Swapping residues on a nanobody against a DUF1687 domain protein: a walk through the trials

The awkward thing about this site is that it is greasy and charged at once. The nanobody sits on a mostly helical surface where small nonpolar side chains lie between acids, arginines and a glutamine. A binder has to fill the nonpolar spots snugly without burying a charge or leaving a polar group unpaired.

The target is a DUF1687 domain protein from Eurotiales, and the sequence may be just one domain of it. Nothing here has been made or tested in a lab: the structures and the binding outcomes alike are computed predictions.

Target sequence: MVFRFPKSLDPITLFHSPALASSKRAHTILRQAAAVASETATEDQASDHLEHAKRQRGEFQLEVTTAPPTPDQLRNILDYVGGGVKPSDLVQGAKDAKDALELFKKDEGKFVRPVTVDWTHGKAVVGDNESEILKMVHQLDVD
Starting nanobody: DVQLQASGGGSVQAGGSLRLSCVASQNTIEDWVLGWYRQVPGSQRERVALILLSYTLLAGSVEGRFTISRDNAKNSIYLQMNNLKPEDSAVYYCRAKGDKAYWGQGTQVTVSS

A model of the two together, with the target as the first chain:
């Protein structure tokens, strides 16, 4: 009678600060992306094989947290962001990745927000750039 | 409850331009996904354009000819339609989607050969 698809969606974490305008903007971008992905998944077009494939590419599980990352999570984030992002962009005052971890352990408040992380594909975006966040969650391929 | 008022439709010759406007009754739409849809009698309503914060998505049939924009200060959504074709003739509906979708009343666009 009622059928539920198992939802094995990729987890996306936003390390959020409600007090920061940039973090509120990143949160809005992610909510909008989730809404577009969800709309595609539930429209009448779901009976079309092509539309079904588009829907599967767009959905994700959004987690929004004000908690700091764990040290292991921060190590992964530093690795994910690649060479275009400096350690100081993630942890204030950091000279390199090792220094970033040491500074963070002493003062978690040095961790910069917002940071959006795709744990499944090992990707992270620092800041509130709409295009970069949308690329990470694959919304640029929707319709 | 958000009310949307669409306007700017009318009759135009092929190759002409129109600008549709949609005004929301409340400023709560600035976080929402906004869009334009159109419907020809006897067919399902089809998506024409969406706008997120500033990123836009256009239906392939209108890409390069239509531009969607938003002005949050005016609680407004716009659709600039250039190089109009007879197949663009339809009732155009604006939509604002937060948790729920809210629809405007529609505005008729008629493009003659």
């Amino acid at each position: 009678m009622v059928f539920r698809f198992p939802k094995s969606l990729d987890p996306i974490t936003l390390f959020h600060s409600p007090a920061l305008a940039s973090s509120k903007r990143a949160h809005t971008i992610l909510r909008q992306a989730a809404a577009v992905a969800s709309e595609t998944a539930t429209e009448d077009q779901a009976s079309d094989h092509l539309e079904h494939a588009k829907r599967q590419r767009g959905e994700f599980q959004l987690e929004v947290t004000t908690a700091p990352p764990t040290p292991d999570q921060l190590r992964n984030i530093l690795d994910y962001v690649g060479g275009g992002v400096k350690p100081s962009d993630l942890v204030q005052g950091a000279k390199d990745a090792k220094d970033a971890l040491e500074l963070f352990k002493k003062d978690e408040g040095k961790f910069v927000r917002p940071v959006t992380v795709d744990w499944t594909h090992g990707k992270a975006v620092v800041g509130d750039n709409e295009s970069e966040i949308l690329k990470m969650v694959h919304q640029l391929d929707v319709d | 409850d958000v009310q949307l008022q669409a306007s700017g439709g009318g009759s135009v010759q092929a190759g002409g331009s129109l600008r549709l406007s949609c005004v929301a009754s409340q400023n709560t739409i600035e976080d929402w996904v906004l869009g334009w849809y159109r419907q020809v009698p006897g067919s399902q309503r089809e998506r024409v354009a969406l706008i997120l914060l500033s990123y836009t998505l256009l239906a392939g049939s209108v890409e390069g000819r239509f531009t969607i924009s938003r002005d949050n200060a005016k609680n407004s959504i716009y659709l600039q339609m250039n190089n109009l074709k007879p197949e663009d003739s339809a009732v155009y509906y604006c939509r604002a989607k937060g948790d729920k979708a809210y629809w405007g009343q529609g505005t008729q666009v008629t493009v003659s050969s």

Numbering is sequential along each chain, not an antibody scheme. Some numbers occur in both chains, so I say whose residue is meant.

On the target, I29, A33, V36 and L134 supply grease, R25 and R31 positive charge, E39, E43 and E130 negative charge, and Q32 sits among them. In the starting model, binder L52 and L53 (CDR2) cover much of the nonpolar part, and binder D31 (CDR1) and R95 (CDR3) pair with target R31 and E39. Each trial below is compared with the working design, meaning the best so far.

1. The swaps are S54R and Y55K, neighbours in CDR2. S54 hydrogen-bonds to target E130 through both backbone and side chain. Y55 adds a backbone bond to E130 and packs against E130, L134 and L140. Under the S54R and Y55K variant, interaction with the target is predicted to be strongly disfavoured, so the working design stays. The model finds no placement it trusts, so there are no new contacts to read. Possibly lysine, lacking an aromatic ring, can't replace Y55's packing.

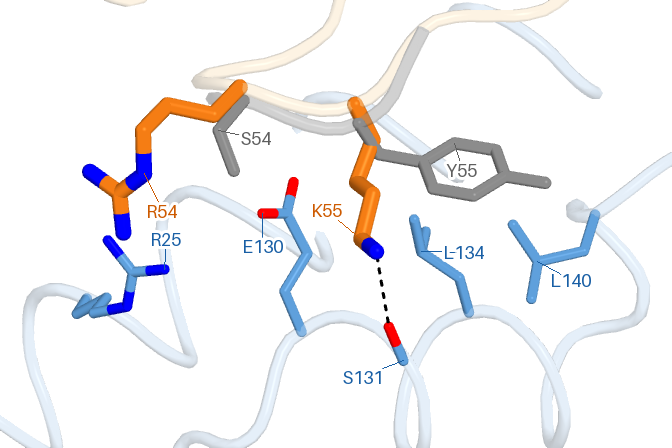
Close-up of S54R and Y55K, with the old side chains gray, the new ones orange, and target residues R25, E130, S131, L134 and L140 blue. Only one of the repeated predictions is pictured each time, with dashes for its possible hydrogen bonds; the text goes by what most predictions agree on, which may be fewer bonds.

2. Here there is one swap, L52F, in the middle of CDR2. L52 packs against target Q32 and L134. If L52F goes ahead, the working design is predicted to be much the better binder of the target, and it is kept. Once more the modelled complex has no dependable arrangement. Phenylalanine is nonpolar too, so the likely trouble is its bulkier, rigid ring.

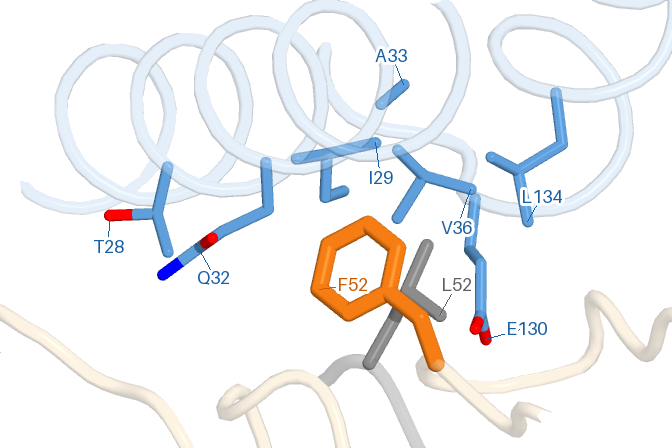
Close-up of L52F with target residues T28, I29, Q32, A33, V36, E130 and L134.

3. The swaps are D31Y in CDR1 and L52Y in CDR2. D31 packs on target T28, pairs with R31 and makes a backbone hydrogen bond to Q32; L52 touches Q32 and L134. Seemingly, the variant's predicted affinity is lower than the working design's, which carries on. Y31 now bonds to target R25, and Y52 reaches the backbone of T28 and I29, but the pose shifts. Binder W32 loses its backbone bond to Q32, and L53 loses packing on R25 and T28. Those losses may outweigh the gains, though the two swaps can't be separated.

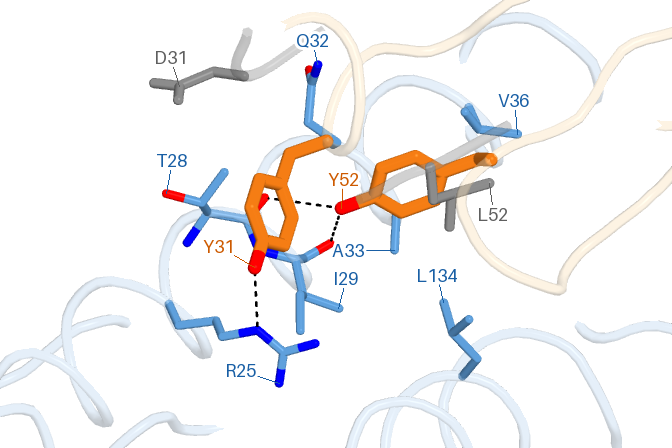
Close-up of D31Y and L52Y with target residues R25, T28, I29, Q32, A33, V36 and L134.

4. L52Y returns, this time with S54E. L52 still packs on target Q32 and L134, and S54 still bonds to E130 through backbone and side chain. The pair is likely, relative to the working design, to be highly detrimental to binding the target, so neither swap is carried forward. The model offers no reliable pose. One plausible contributor is charge: S54E sets a second acid beside target E130, and like charges repel.

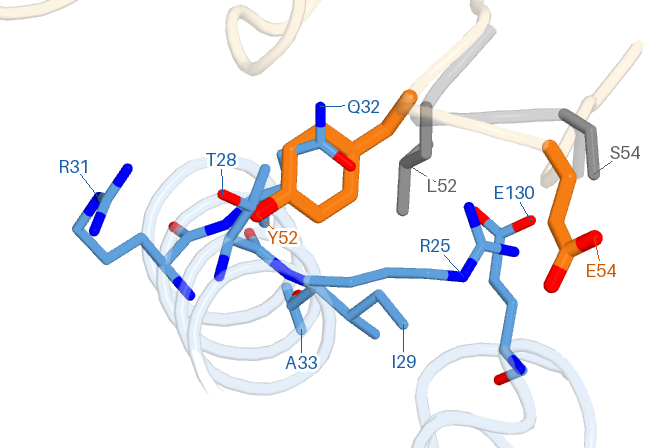
Close-up of L52Y and S54E, laid onto the earlier design's pose, with target residues R25, T28, I29, R31, Q32, A33 and E130.

5. Four swaps arrive together: V33T in CDR1, and L53F, Y55H and L58E in CDR2. V33 packs on target Q32 and V36. L53 packs on R25, T28, I29 and Q32, with backbone bonds to Q32 and E130. Y55 holds E130, L134 and L140, while L58 only grazes D143. Once these are introduced, the interaction between binder and target is predicted to weaken, and the working design is unchanged. The pose moves. T33 makes only faint contact, F53 and H55 lose their backbone bonds, H55 bonds to target S131 instead, and E58 finds no lasting partner. The lost backbone bonds may be part of the cost, but no single swap can be blamed.

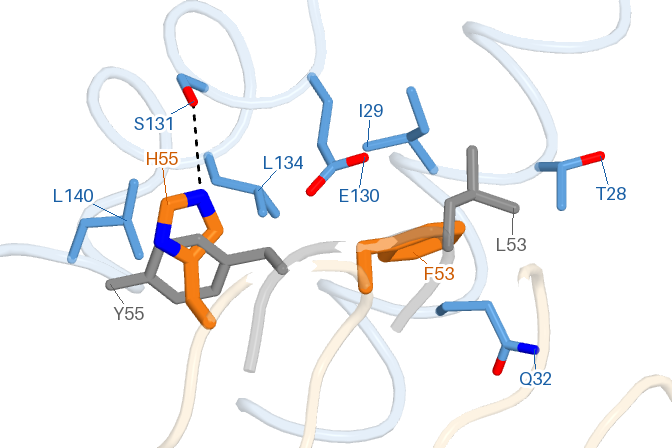
Close-up of L53F and Y55H with target residues T28, I29, Q32, E130, S131, L134 and L140.

6. The swaps are L52I and L53G, side by side in CDR2. L52 packs on target Q32 and L134; L53 covers R25, T28, I29 and Q32 and makes its two backbone bonds. Under this variant, interaction with the target is predicted to be heavily disfavoured, and the working design remains. No trustworthy arrangement emerges. Glycine has no side chain to cover nonpolar I29, which probably hurts, though L52I may contribute.

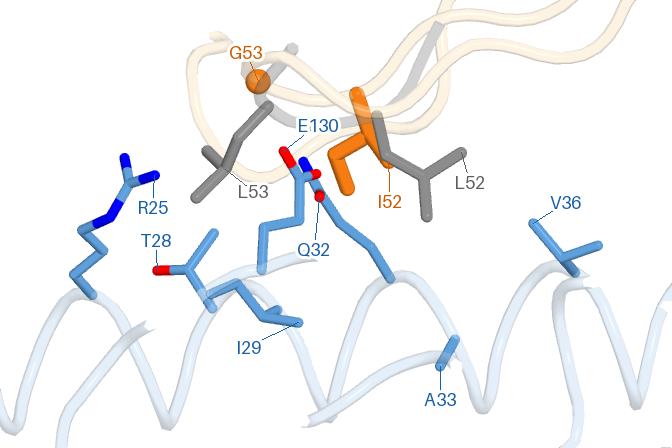
Close-up of L52I and L53G, laid onto the earlier design's pose, with target residues R25, T28, I29, Q32, A33, V36 and E130.

7. The swaps are W32F (CDR1), L57E (CDR2), and K97I and A101S (CDR3). W32 offers target Q32 a backbone bond, L57 brushes Q139 and V142, K97 brushes E39, and A101 touches nothing consistently. If these four go ahead, the working design is predicted to be outperformed as a binder of the target, so all four are adopted. F32 keeps the backbone bond, and I97 packs on target E39. With a shift in pose, binder E30 gains a backbone bond to Q32, D31 a bond to T28, and L50 packing on V36, while Y55 stops packing on E130. E57 and S101 have no steady contact. Isoleucine's nonpolar bulk may help at 97, but nothing here isolates it.

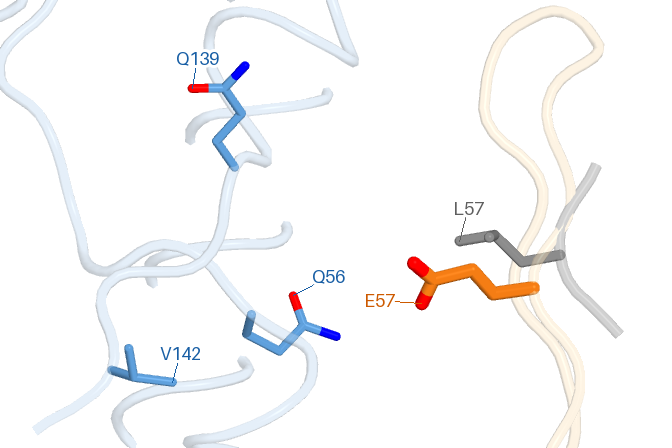
Close-up of L57E with target residues Q56, Q139 and V142.

8. A single swap, E30L, in CDR1. E30 meets target Q32 through its backbone only. Seemingly, the predicted affinity of the E30L variant is about the same as the working design's, and the swap is not carried forward. L30 makes the same backbone bond. That fits a simple reading: the side chain isn't what touches the target.

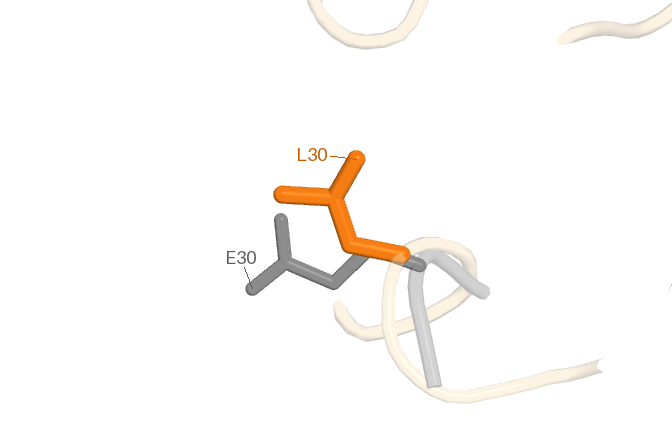
Close-up of E30L, where no target residue lies close enough to be drawn.

9. The swaps are L52K and L53I in CDR2, and I97L and G98R in CDR3. L52 now packs on target Q32, V36 and L134. L53 packs on T28, I29, Q32 and E130 and keeps its backbone bonds to Q32 and E130. I97 packs on E39, and G98 only skims A35. This set is likely, relative to the working design, to be severely detrimental to binding the target, and it is dropped. The model can't settle the complex. Lysine puts a charge where leucine met nonpolar V36 and L134, a probable penalty, though three other swaps came with it.

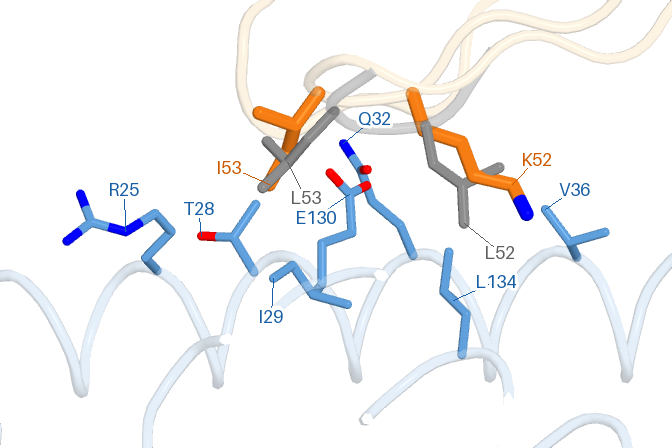
Close-up of L52K and L53I with target residues R25, T28, I29, Q32, V36, E130 and L134.

10. Two mild-looking swaps, L52I and G98A. L52 packs on target Q32, V36 and L134; G98 just skims A35. Once they are introduced, the interaction between binder and target is predicted to weaken greatly, so the working design stands. With no believable pose, the contacts can't say why such small changes cost so much, or which one matters more.

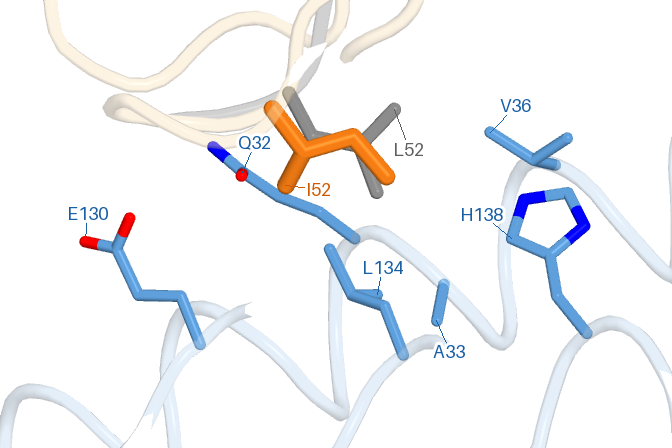
Close-up of L52I with target residues Q32, A33, V36, E130, L134 and H138.

11. The swaps are V33Q in CDR1 and L58F in CDR2. V33 packs on target Q32 and V36, while L58 has a passing contact with R55. Under this variant, interaction with the target is predicted to be strongly disfavoured, and neither swap is kept. The modelled placement is again unreliable. Glutamine is longer and polar, a doubtful match for nonpolar V36, but L58F is not ruled out.

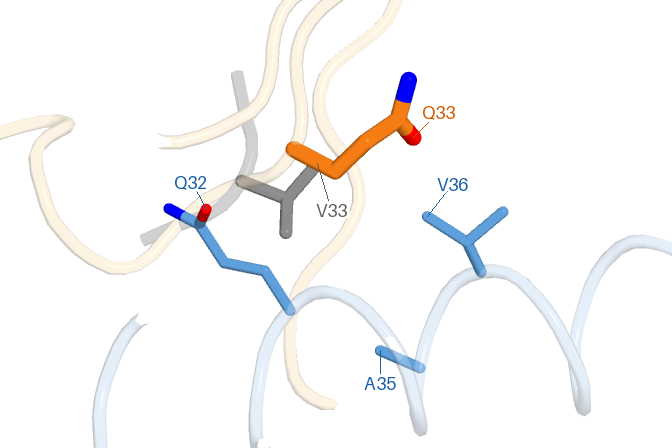
Close-up of V33Q with target residues Q32, A35 and V36.

12. The swaps are L50M and L53R, both in CDR2. L50 packs on target V36. L53 packs on T28, I29, Q32 and E130, with backbone bonds to Q32 and E130. If they go ahead, the working design is predicted to be by far the better binder of the target, and it continues unchanged. No firm pose comes out. Arginine brings a charge to a spot where leucine covers nonpolar I29, which may be the larger problem.

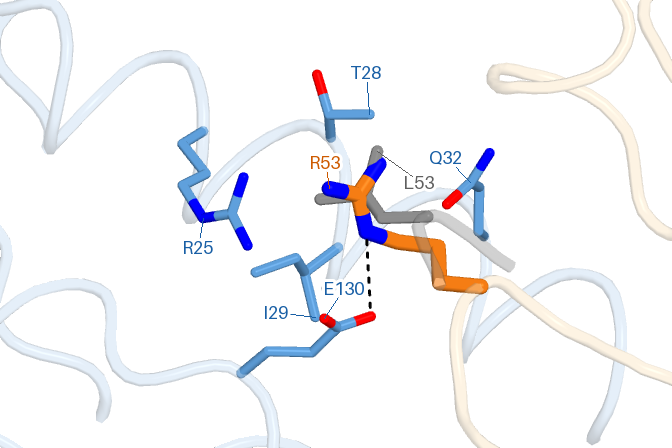
Close-up of L53R with target residues R25, T28, I29, Q32 and E130.

13. The swaps are D31Q in CDR1 and S54T in CDR2. D31 hydrogen-bonds to target T28 and pairs with R31; S54 bonds to E130 through backbone and side chain. Seemingly, the variant's predicted affinity for the target is higher than the working design's, and both swaps are carried forward. T54 keeps both kinds of bond to E130, as expected of another small hydroxyl residue. Q31 makes only faint contact with T28, R31 and Q32. On paper that is a loss, so the contacts don't explain the gain, and the two swaps are not separated.

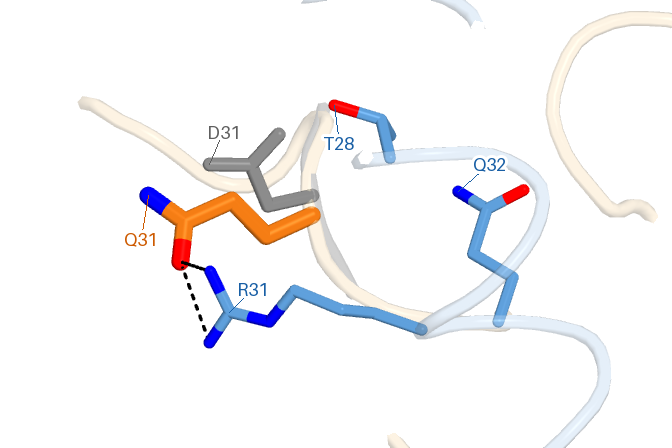
Close-up of D31Q with target residues T28, R31 and Q32.

14. The swaps are T28V and F32L in CDR1, L53G in CDR2 and I97L in CDR3. The binder's own T28 has no steady contact. F32 gives target Q32 a backbone bond, L53 packs on R25, T28, I29 and Q32 besides its backbone bonds to Q32 and E130, and I97 packs on A35 and E39. The set is likely, relative to the working design, to be very detrimental to binding the target, and all four are left out. The model commits to no pose. Losing the whole side chain at 53 is a reasonable suspect, but only a suspect.

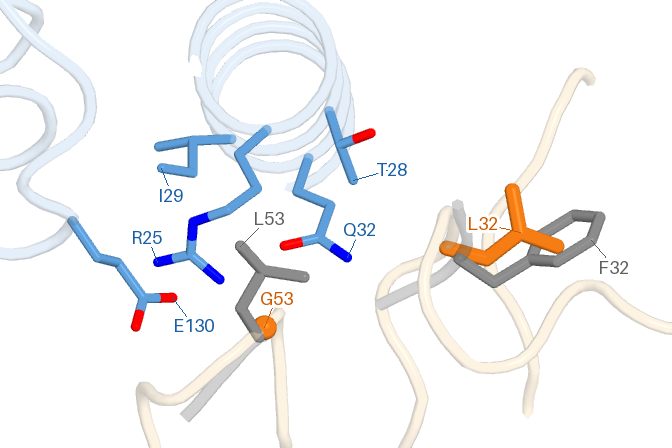
Close-up of F32L and L53G, laid onto the earlier design's pose, with target residues R25, T28, I29, Q32 and E130.

15. One swap, V33A, in CDR1. V33 packs on target Q32 and V36. Once V33A is introduced, the interaction between binder and target is predicted to strengthen, and the swap joins the working design. A33 still packs on Q32 but gives up V36. Meanwhile binder L52 gains packing on target A33, R95 on E39, and I97 on V36. The smaller side chain may let its neighbours sit closer, and since V33A is alone, the predicted gain is its own.

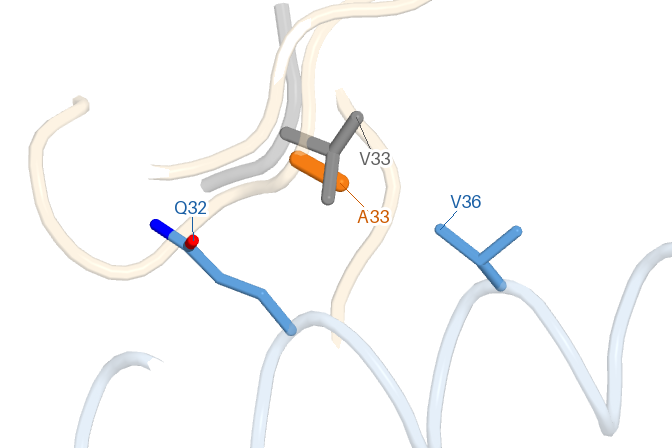
Close-up of V33A with target residues Q32 and V36.

16. Another lone swap, Y55L, in CDR2. Y55 makes a backbone bond to target E130 and packs on L134. Under the Y55L variant, interaction with the target is predicted to be disfavoured, so Y55 stays. L55 packs on E130, S131 and L134, and binder L53 adds packing on E130, but the backbone bond at 55 is gone. Its loss perhaps costs more than the extra packing returns.

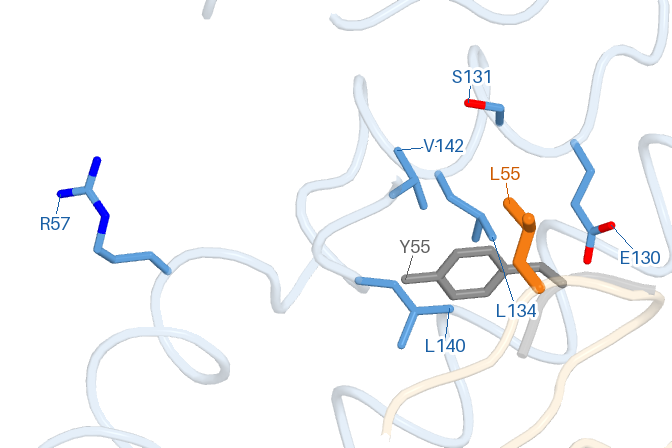
Close-up of Y55L with target residues R57, E130, S131, L134, L140 and V142.

17. The swaps are L52K and L53W in CDR2. L52 packs on target Q32, A33 and L134; L53 packs on R25 and I29 and has backbone bonds to Q32 and E130. If both go ahead, the working design is predicted to remain the better binder of the target, and it is retained. K52 packs on V36 and L134 and bonds to Q139, side chain and backbone. W53 keeps its backbone bonds and touches more residues, while binder D99 loses its salt bridge to R31. More contact doesn't mean a better prediction here; a charged lysine beside nonpolar V36 and L134 may be part of the price.

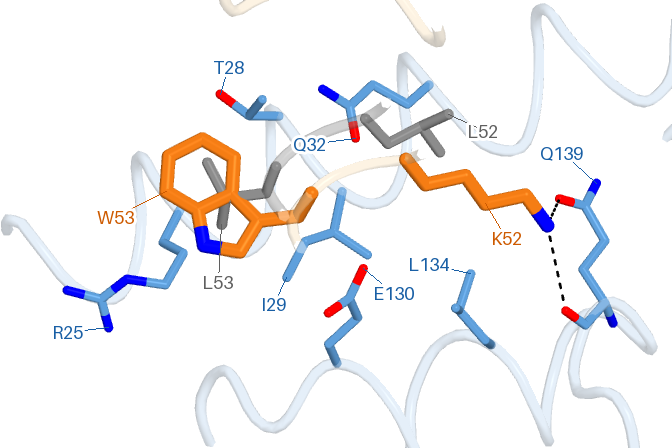
Close-up of L52K and L53W with target residues R25, T28, I29, Q32, E130, L134 and Q139.

18. The swaps are R95D and S101G in CDR3. R95 packs on target E39 and forms salt bridges with E39 and E43; S101 only brushes E39. Seemingly, the variant's predicted affinity for the target is about the same as the working design's, which is kept. D95 and G101 make no lasting contact, and D99 loses its bridge to R31. However, binder Y37 now bonds to E39 and R47 forms a salt bridge with it, which may make up for the missing arginine.

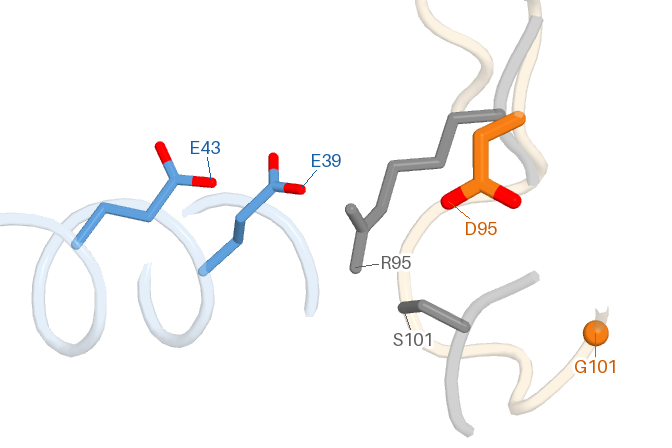
Close-up of R95D and S101G with target residues E39 and E43.

The best design overall is therefore the one reached with V33A, which also carries W32F, L57E, K97I, A101S, D31Q and S54T. It is predicted to bind far better than the starting nanobody, with a confidently modelled interface.

Final nanobody: DVQLQASGGGSVQAGGSLRLSCVASQNTIEQFALGWYRQVPGSQRERVALILLTYTELAGSVEGRFTISRDNAKNSIYLQMNNLKPEDSAVYYCRAIGDKSYWGQGTQVTVSS

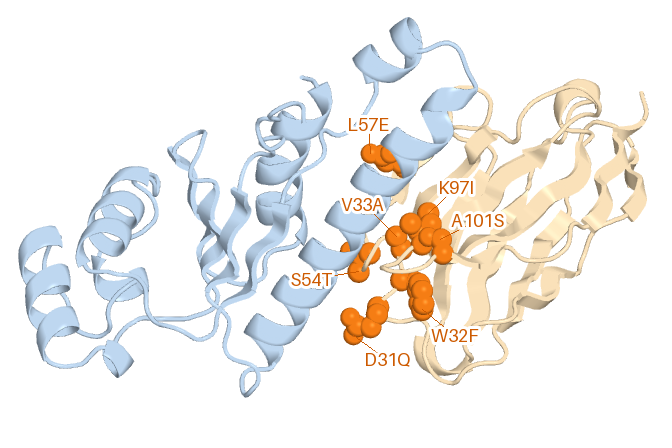
The whole final complex, target pale blue and nanobody pale orange, with the side chains that differ from the start shown as orange spheres.

So what does this target want from a binder? The predictions favor leucine at 52 and 53, set against the nonpolar patch around target I29, A33 and L134. At 52, phenylalanine fails alone, and tyrosine, isoleucine and lysine fail in company. At 53, phenylalanine, glycine, isoleucine, arginine and tryptophan all appear in losing sets, though never alone. Position 33 favors small, nonpolar alanine, and sets with threonine or glutamine there do worse.

Facing target E130, keep tyrosine at 55, where leucine alone is worse, and a small hydroxyl residue at 54. Arginine and glutamate at 54 both sit in losing pairs. At 97, isoleucine packs on A35, V36 and E39; it arrived in a winning group, and both sets that turn it into leucine lose. Phenylalanine at 32, leucine at 50 and glycine at 98 are also safer kept, on thinner evidence.

Charge looks more negotiable at the edges. Glutamine at 31 comes with a gain even though a salt bridge goes, E57 pairs with target R57 in the final model, and R95 seems replaceable when nearby residues can reach E39. Above all, avoid putting charge into the leucine positions, and don't judge a swap by how many contacts it adds.